Reshaping a nanobody against an EF-hand protein

Target, an EF-hand domain-containing protein from Didymodactylos carnosus: MGVSGEVSQSEMLEINRSFREFDQDKNGYITRDEVKECLKKANVRALDAIVDHTLKEMDHSGDGRVSYAEYLKFMTAVYLGEHSDLKRQ

Starting nanobody: QVQLQESGGGLVQAGGSLRLSCAASGSIFRINSMGWYRQAPGKEREQVAGITRGGSTYYADSVKGRFTISRDNDTVYLQMNSLKPEDTAVYYCAAVATVPPFPHLKNEYWGQGTQVTVSS

Modelled complex:
Amino acid sequence: MGVSGEVSQSEMLEINRSFREFDQDKNGYITRDEVKECLKKANVRALDAIVDHTLKEMDHSGDGRVSYAEYLKFMTAVYLGEHSDLKRQ
Amino acid sequence: QVQLQESGGGLVQAGGSLRLSCAASGSIFRINSMGWYRQAPGKEREQVAGITRGGSTYYADSVKGRFTISRDNDTVYLQMNSLKPEDTAVYYCAAVATVPPFPHLKNEYWGQGTQVTVSS
Repeated sequence: MGVSGEVSQSEMLEINRSFREFDQDKNGYITRDEVKECLKKANVRALDAIVDHTLKEMDHSGDGRVSYAEYLKFMTAVYLGEHSDLKRQ
Repeated sequence: QVQLQESGGGLVQAGGSLRLSCAASGSIFRINSMGWYRQAPGKEREQVAGITRGGSTYYADSVKGRFTISRDNDTVYLQMNSLKPEDTAVYYCAAVATVPPFPHLKNEYWGQGTQVTVSS
């Protein structure tokens, strides 16, 4: 039996919130343009290559956009693999 | 951007207690770690306490046993007991945040600071 890929309820709420922020048209998909617009509004500078690479990793269907199911799968792996990092400033 | 709103500072006599609070907000950001730093006049800023999402804590030796950090979602608290004049400083809330699809896009955010003054 493999280890379940479950996130906490709090983490699920975070994943859902971020998807809703990126999915501006509320059509159940996020696109490159939607992500770039959200990053711009949040004053986050990211190279196009980084954004494109990350979206390509999510987009298992290859249709040029990321569904909620694809996003959830990707973010579940991120949260389960992530160790919180206490950093000195 | 992540916004950090601090409260709870003030003037207290030695041996007294204060509780600092800091709420973080930012719609696309995930708040990974939060903590408190302090800076007294003429000194370098130093980390006082930190807490991860999983509840792991850090304390500077100078405050260990007297200060307690705790966290409720994206709000962090610092309970400061047995305060000493040398604890006098501006206390800053800090957070490390990521944008969830892009965990390599880490940013550090700071509050405006709240003055804590401990009189002898």

The site is mostly helical. The nanobody's CDR3 lies against a hydrophobic surface that includes the target's Phe22, Val35, Val51 and Met75, while CDR1 reaches from the target's Ala42 and Val44 to a charged stretch around Glu14, Arg17 and Glu82. Numbering is sequential along each chain, not an antibody scheme. All structures and binding outcomes here are computer predictions, not measurements. Each mutant is built on the running best and compared with it.

Problem: The binder's Phe102, in CDR3, rests against the target's Val35, Val51 and Thr54. F102M would impair recognition of the target. True?

Solution: True, recognition is predicted to suffer, and the mutant has no reliable pose. Methionine is hydrophobic but flexible, and probably cannot fill this space as a flat ring does.

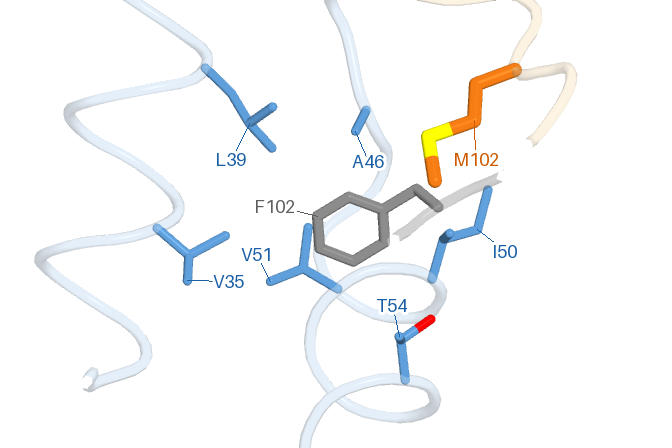
F102M laid onto the earlier design's pose near Val35, Val51 and Thr54, with the old side chain gray, the new one orange and target residues blue. These views use one predicted model apiece and draw its polar contacts as dashes; the text goes by what most predictions agree on, which may be fewer bonds.

Problem: In CDR3, Val99 grazes the target's Phe22, Leu39 and Val44, and Pro100 sits on its Met75. Which way does binding move with V99L and P100R?

Solution: Downward, by prediction, with no dependable placement of the binder. A charge beside methionine may be costly, or leucine may crowd the loop; the pair cannot tell us which.

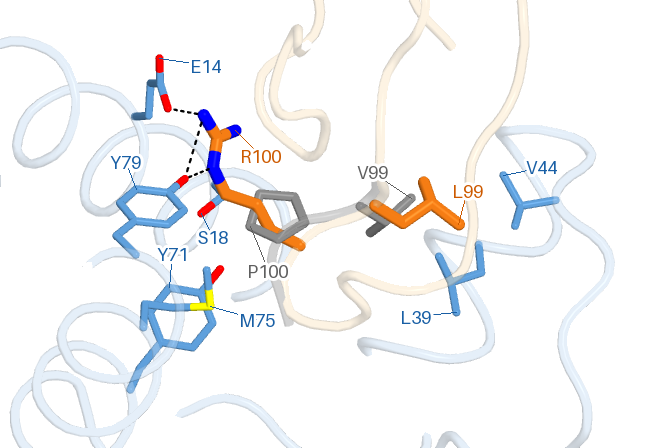
V99L and P100R near the target's Leu39, Val44 and Met75.

Problem: Leu105 in CDR3 lies on the target's Val44 and Ala46, while Asn107 has no lasting contact. A colleague thinks L105I with N107L binds more poorly than the running best. Is that so?

Solution: No, it is predicted to bind more strongly, and both substitutions carry forward. Ile105 only brushes the old partners, but Leu107 now packs against Val44. The pose shifts, and the binder's Pro101 gains the target's Thr54 and Phe74. Extra hydrophobic contact plausibly helps, though neither substitution can claim the credit alone.

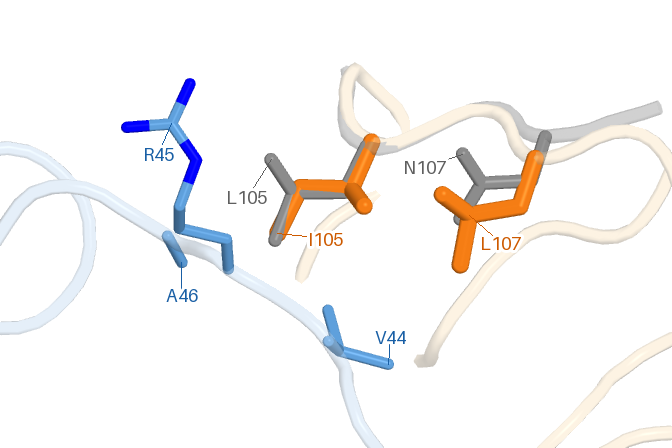
L105I and N107L beside the target's Val44, Arg45 and Ala46.

Problem: The binder's Phe102 still contacts the target's Val35, Val51 and Thr54. Does F102N leave affinity intact?

Solution: No, predicted affinity drops sharply, and no convincing pose emerges. A small polar amide is likely a poor match for valines, which offer no side-chain hydrogen bonds.

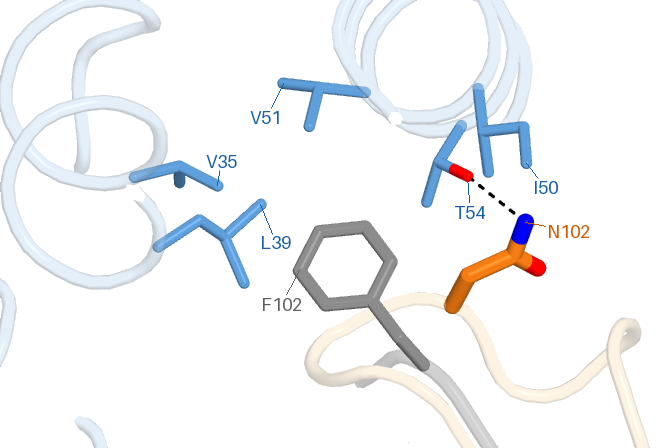
F102N among the target's Val35, Leu39, Val51 and Thr54.

Problem: Ser27 in CDR1 lightly touches the target's Arg17 and Glu21, and Val99 in CDR3 now packs against its Val44. S27T with V99G would impair recognition. True?

Solution: True, and the predicted loss is large, leaving the pose uncertain. Glycine removes a hydrophobic side chain and may loosen CDR3, but threonine could share the blame.

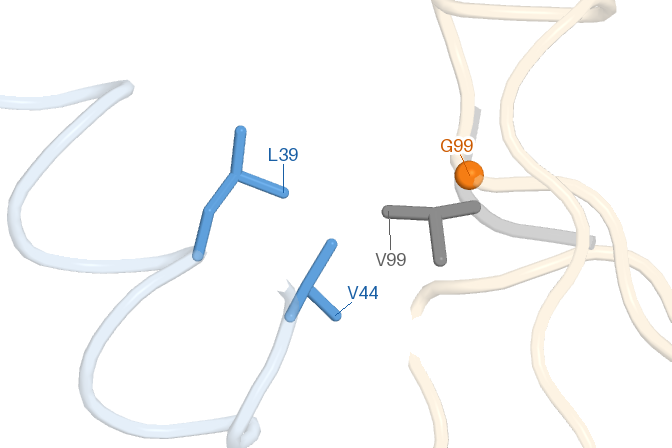
V99G near the target's Leu39 and Val44.

Problem: The binder's Pro100 rests on the target's Met75. In which direction does P100I move binding?

Solution: Upward: computed binding improves, and this becomes the running best. Ile100 keeps Met75 and adds the target's Ser18, while the binder's Ile28 gains the target's Phe22. The longer hydrophobic side chain seems to fill the space better. That apparently outweighs some costs: the binder's Arg30 loses a hydrogen bond to Tyr79, its Pro101 leaves Thr54, and its framework Asp74 comes near the like-charged Glu14.

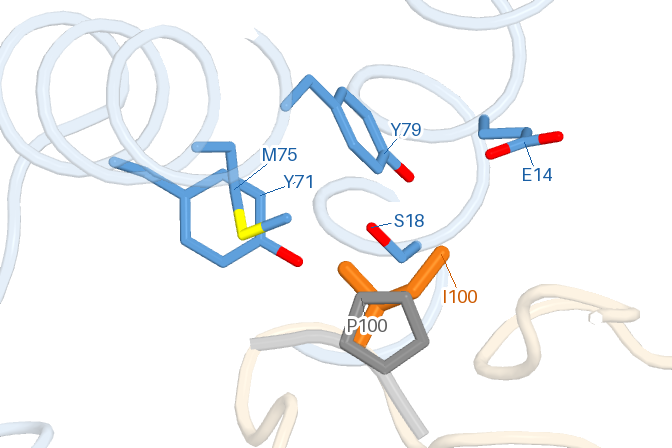
P100I with the target's Ser18, Tyr71 and Met75.

Problem: In CDR1, Ser27 now packs against and hydrogen-bonds to the target's Arg17 and Glu21, and Phe29 lies on its Ala42 and Val44. Is my colleague right that S27L with F29W binds more poorly?

Solution: Yes, the prediction agrees. Leu27 keeps the backbone bond to Arg17 and still touches Glu21, but loses the Glu21 hydrogen bond and the Arg17 packing. Trp29 keeps Val44 and makes a backbone bond to Arg17, but leaves Ala42. Either set of losses could be responsible.

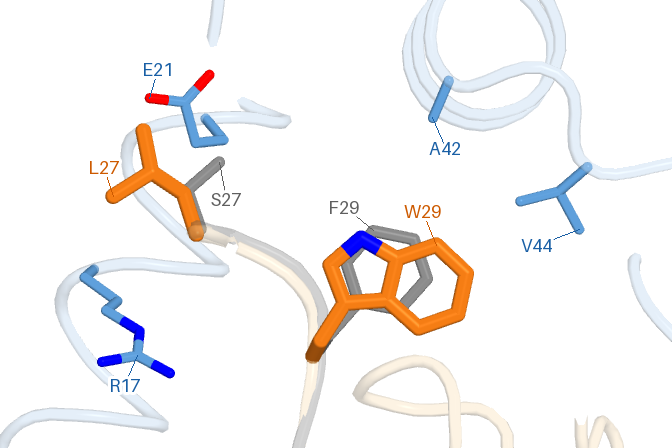
S27L and F29W with the target's Arg17, Glu21, Ala42 and Val44.

Problem: The binder's Gly26 makes a backbone hydrogen bond to the target's Arg17, and its Ile28 nestles against Ser18, Glu21 and Phe22. Does affinity survive G26Y with I28L?

Solution: No, modelled affinity falls steeply. Leu28 keeps the same partners, but Tyr26 makes no stable contact and the binder's Ser27 stops packing on Glu21. CDR1 may depend on glycine's backbone freedom, isoleucine's shape, or both.

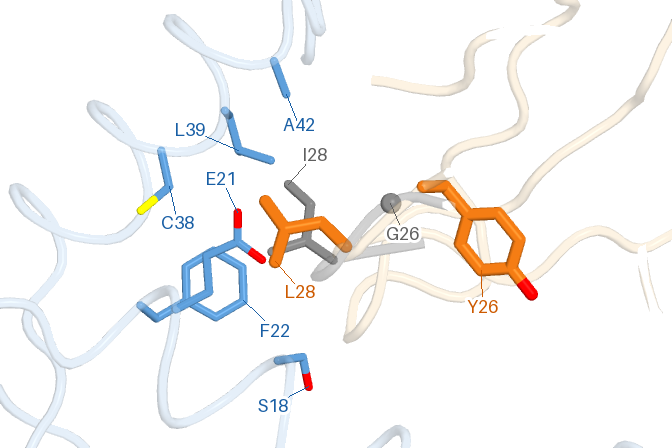
G26Y and I28L, with the target's Ser18, Glu21 and Phe22.

Problem: The binder's Phe29 covers the target's Ala42 and Val44, while Tyr109 in CDR3 has no consistent contact. F29W with Y109Q would impair recognition. True?

Solution: True, predicted recognition is much weaker. Trp29 again trades Ala42 for a backbone bond to Arg17, and Gln109 stays off the target. Tryptophan is a suspect, but it is never tested alone, and Tyr109 might support the loop from within.

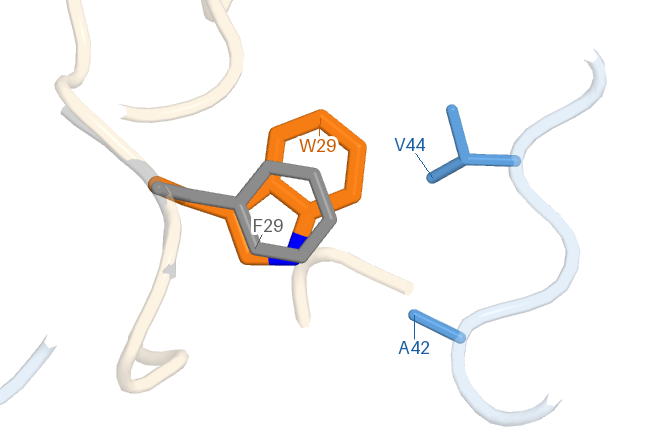
F29W beside the target's Ala42 and Val44.

Problem: The binder's Ile28 sits against the target's Ser18, Glu21 and Phe22. Which way does I28W shift binding?

Solution: Far downward in the prediction, with no trustworthy pose. The indole ring is probably too bulky to fit against this helix.

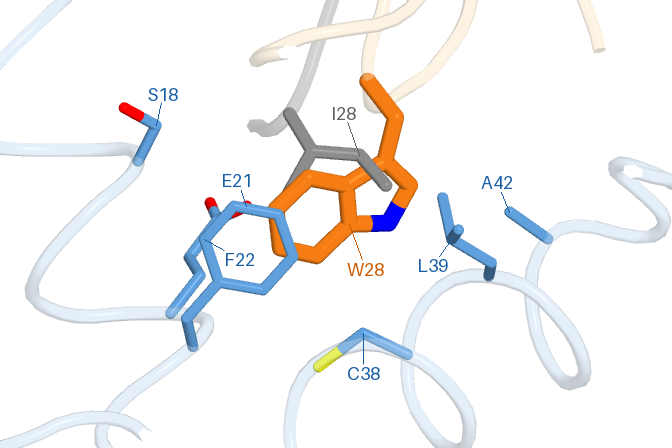
I28W near the target's Ser18, Glu21 and Phe22.

Problem: The binder's Phe102 now contacts the target's Val35, Leu39, Val51 and Thr54. My colleague expects F102Y to bind more poorly. Do you agree?

Solution: Yes, it is predicted to bind far more poorly. Tyr102 keeps Val51 and Thr54 and picks up Ile50, but loses Val35 and Leu39. The hydroxyl presumably keeps the ring from settling into the hydrophobic pocket. With methionine and asparagine also losing, the site appears to favor an unadorned aromatic ring.

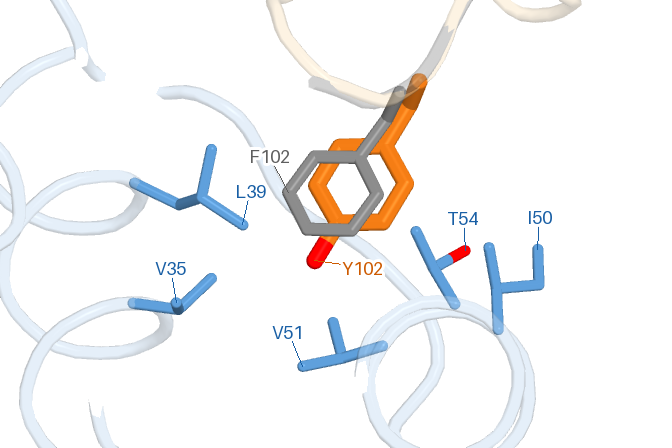
F102Y among the target's Val35, Leu39, Ile50, Val51 and Thr54.

Problem: The ring of the binder's Phe29 lies across the target's Ala42 and Val44. Is affinity preserved with F29L?

Solution: No, expected affinity drops a long way. Leu29 makes a backbone bond to Arg17 but packs against neither former partner, suggesting that it lacks the ring's reach.

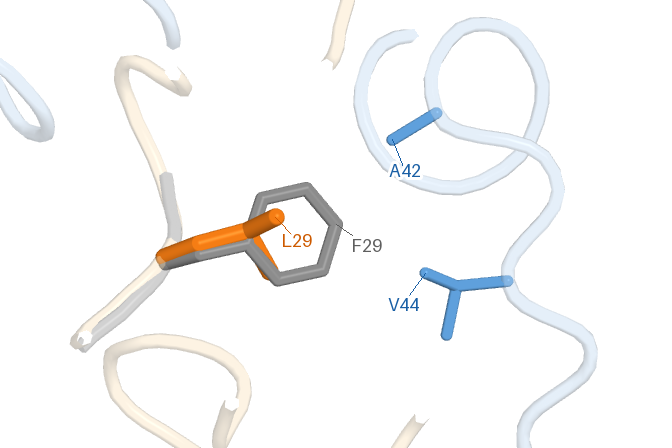
F29L near the target's Ala42 and Val44.

Problem: Arg30 in CDR1 forms salt bridges with the target's Glu11, Glu14 and Glu82 and leans on its Tyr79. R30H would impair recognition. True?

Solution: Not true; recognition is predicted to improve, and His30 joins the running best. The salt bridges go, but histidine hydrogen-bonds to Glu14 and Glu82 and packs against both, as well as Tyr79. A compact polar ring may fit more snugly than a long, mobile arginine, whose exposed salt bridges compete with water.

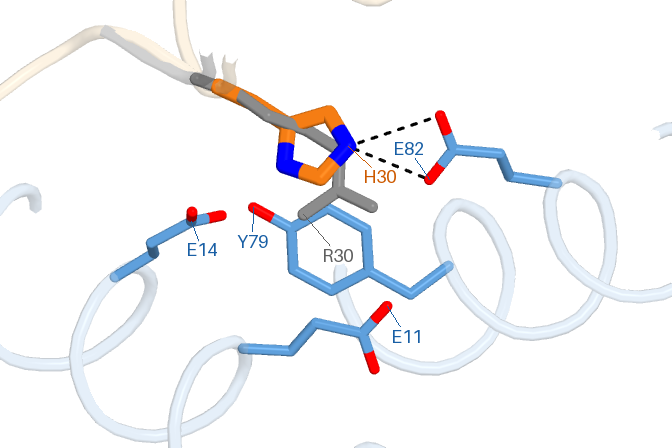
R30H with the target's Glu11, Glu14, Tyr79 and Glu82.

Problem: The binder's Gly26 now just skims the target's Arg17. What direction does binding take with G26R?

Solution: Downward: modelled binding deteriorates. Arg26 puts a positive charge near Arg17, and the binder's Ser27 loses both its backbone bond and its packing there. Repulsion is plausible, though the earlier tyrosine mutant hints that bulk may matter too.

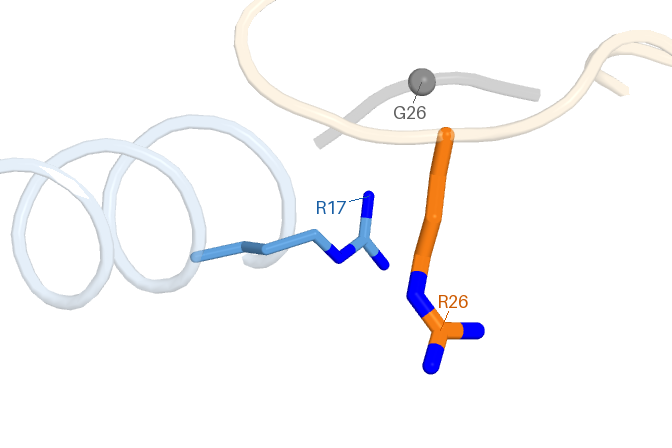
G26R beside the target's Arg17.

Problem: The binder's Ile28 still meets the target's Ser18, Glu21 and Phe22. Does I28V bind more poorly than the running best, as my colleague believes?

Solution: Yes, much more poorly by prediction. Val28 holds only Phe22, and the binder's Ser27 stops packing against Arg17. With valine apparently too short and tryptophan too large, this position seems to need a close fit.

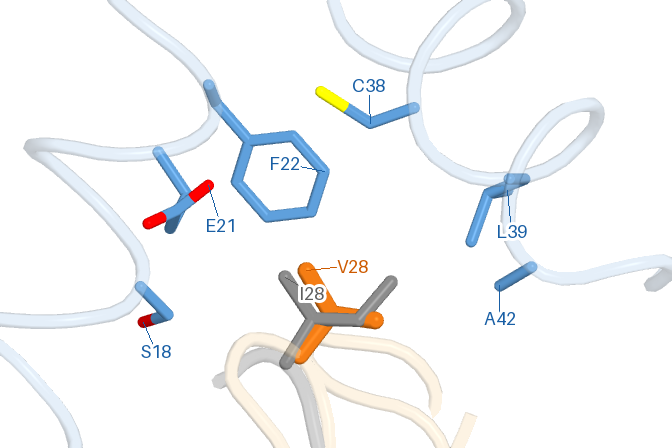
I28V near the target's Ser18, Glu21 and Phe22.

Problem: The binder's Phe29 remains on the target's Ala42 and Val44. Does F29Y leave affinity intact?

Solution: No, computed affinity falls heavily. Tyr29 keeps Val44 but loses Ala42, as every replacement here does. The hydroxyl may displace the ring, though the contacts alone hardly explain so large a drop.

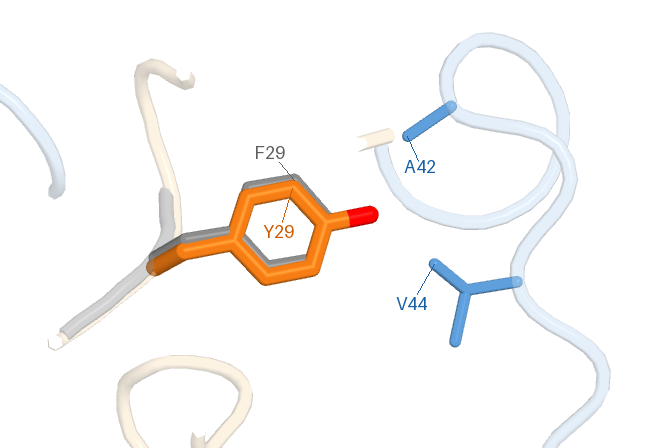
F29Y beside the target's Ala42 and Val44.

The overall best design carries R30H, P100I, L105I and N107L. It is predicted to bind far better than the starting nanobody, and its interface is modelled with confidence.

Final design: QVQLQESGGGLVQAGGSLRLSCAASGSIFHINSMGWYRQAPGKEREQVAGITRGGSTYYADSVKGRFTISRDNDTVYLQMNSLKPEDTAVYYCAAVATVIPFPHIKLEYWGQGTQVTVSS

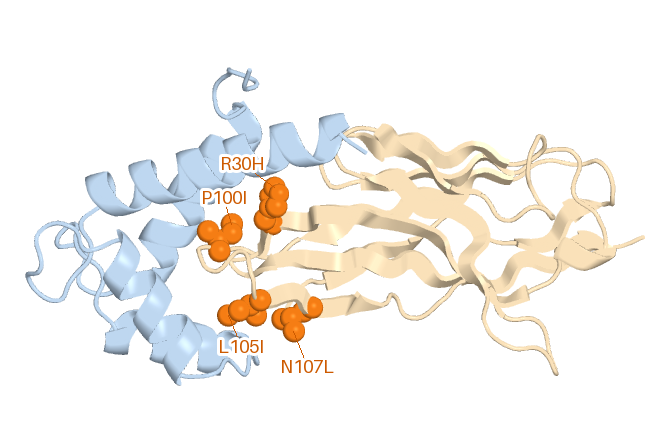
The final complex, with the target pale blue, the binder pale orange and side chains that differ from the start as orange spheres.

So what does this target want? The predictions favor closely fitted hydrophobic side chains. The binder needs phenylalanine at 102 for the target's Val35, Leu39, Val51 and Thr54, phenylalanine at 29 for Ala42 and Val44, and isoleucine at 28 for Ser18, Glu21 and Phe22. Isoleucine at 100 suits Ser18 and Met75, next to Pro101, which lies against Phe22, Met58, Tyr71, Phe74 and Met75. Ile105 and Leu107 are favored as a pair, ending up on the target's Ile50 and Val44, respectively.

At the polar edge, the predictions prefer histidine to arginine at binder position 30, facing Glu14, Tyr79 and Glu82, and favor keeping Gly26 and Ser27 small near Arg17. They argue against adding a hydroxyl to either phenylalanine or removing its ring, resizing Ile28, and placing a positive charge beside the target's Arg17.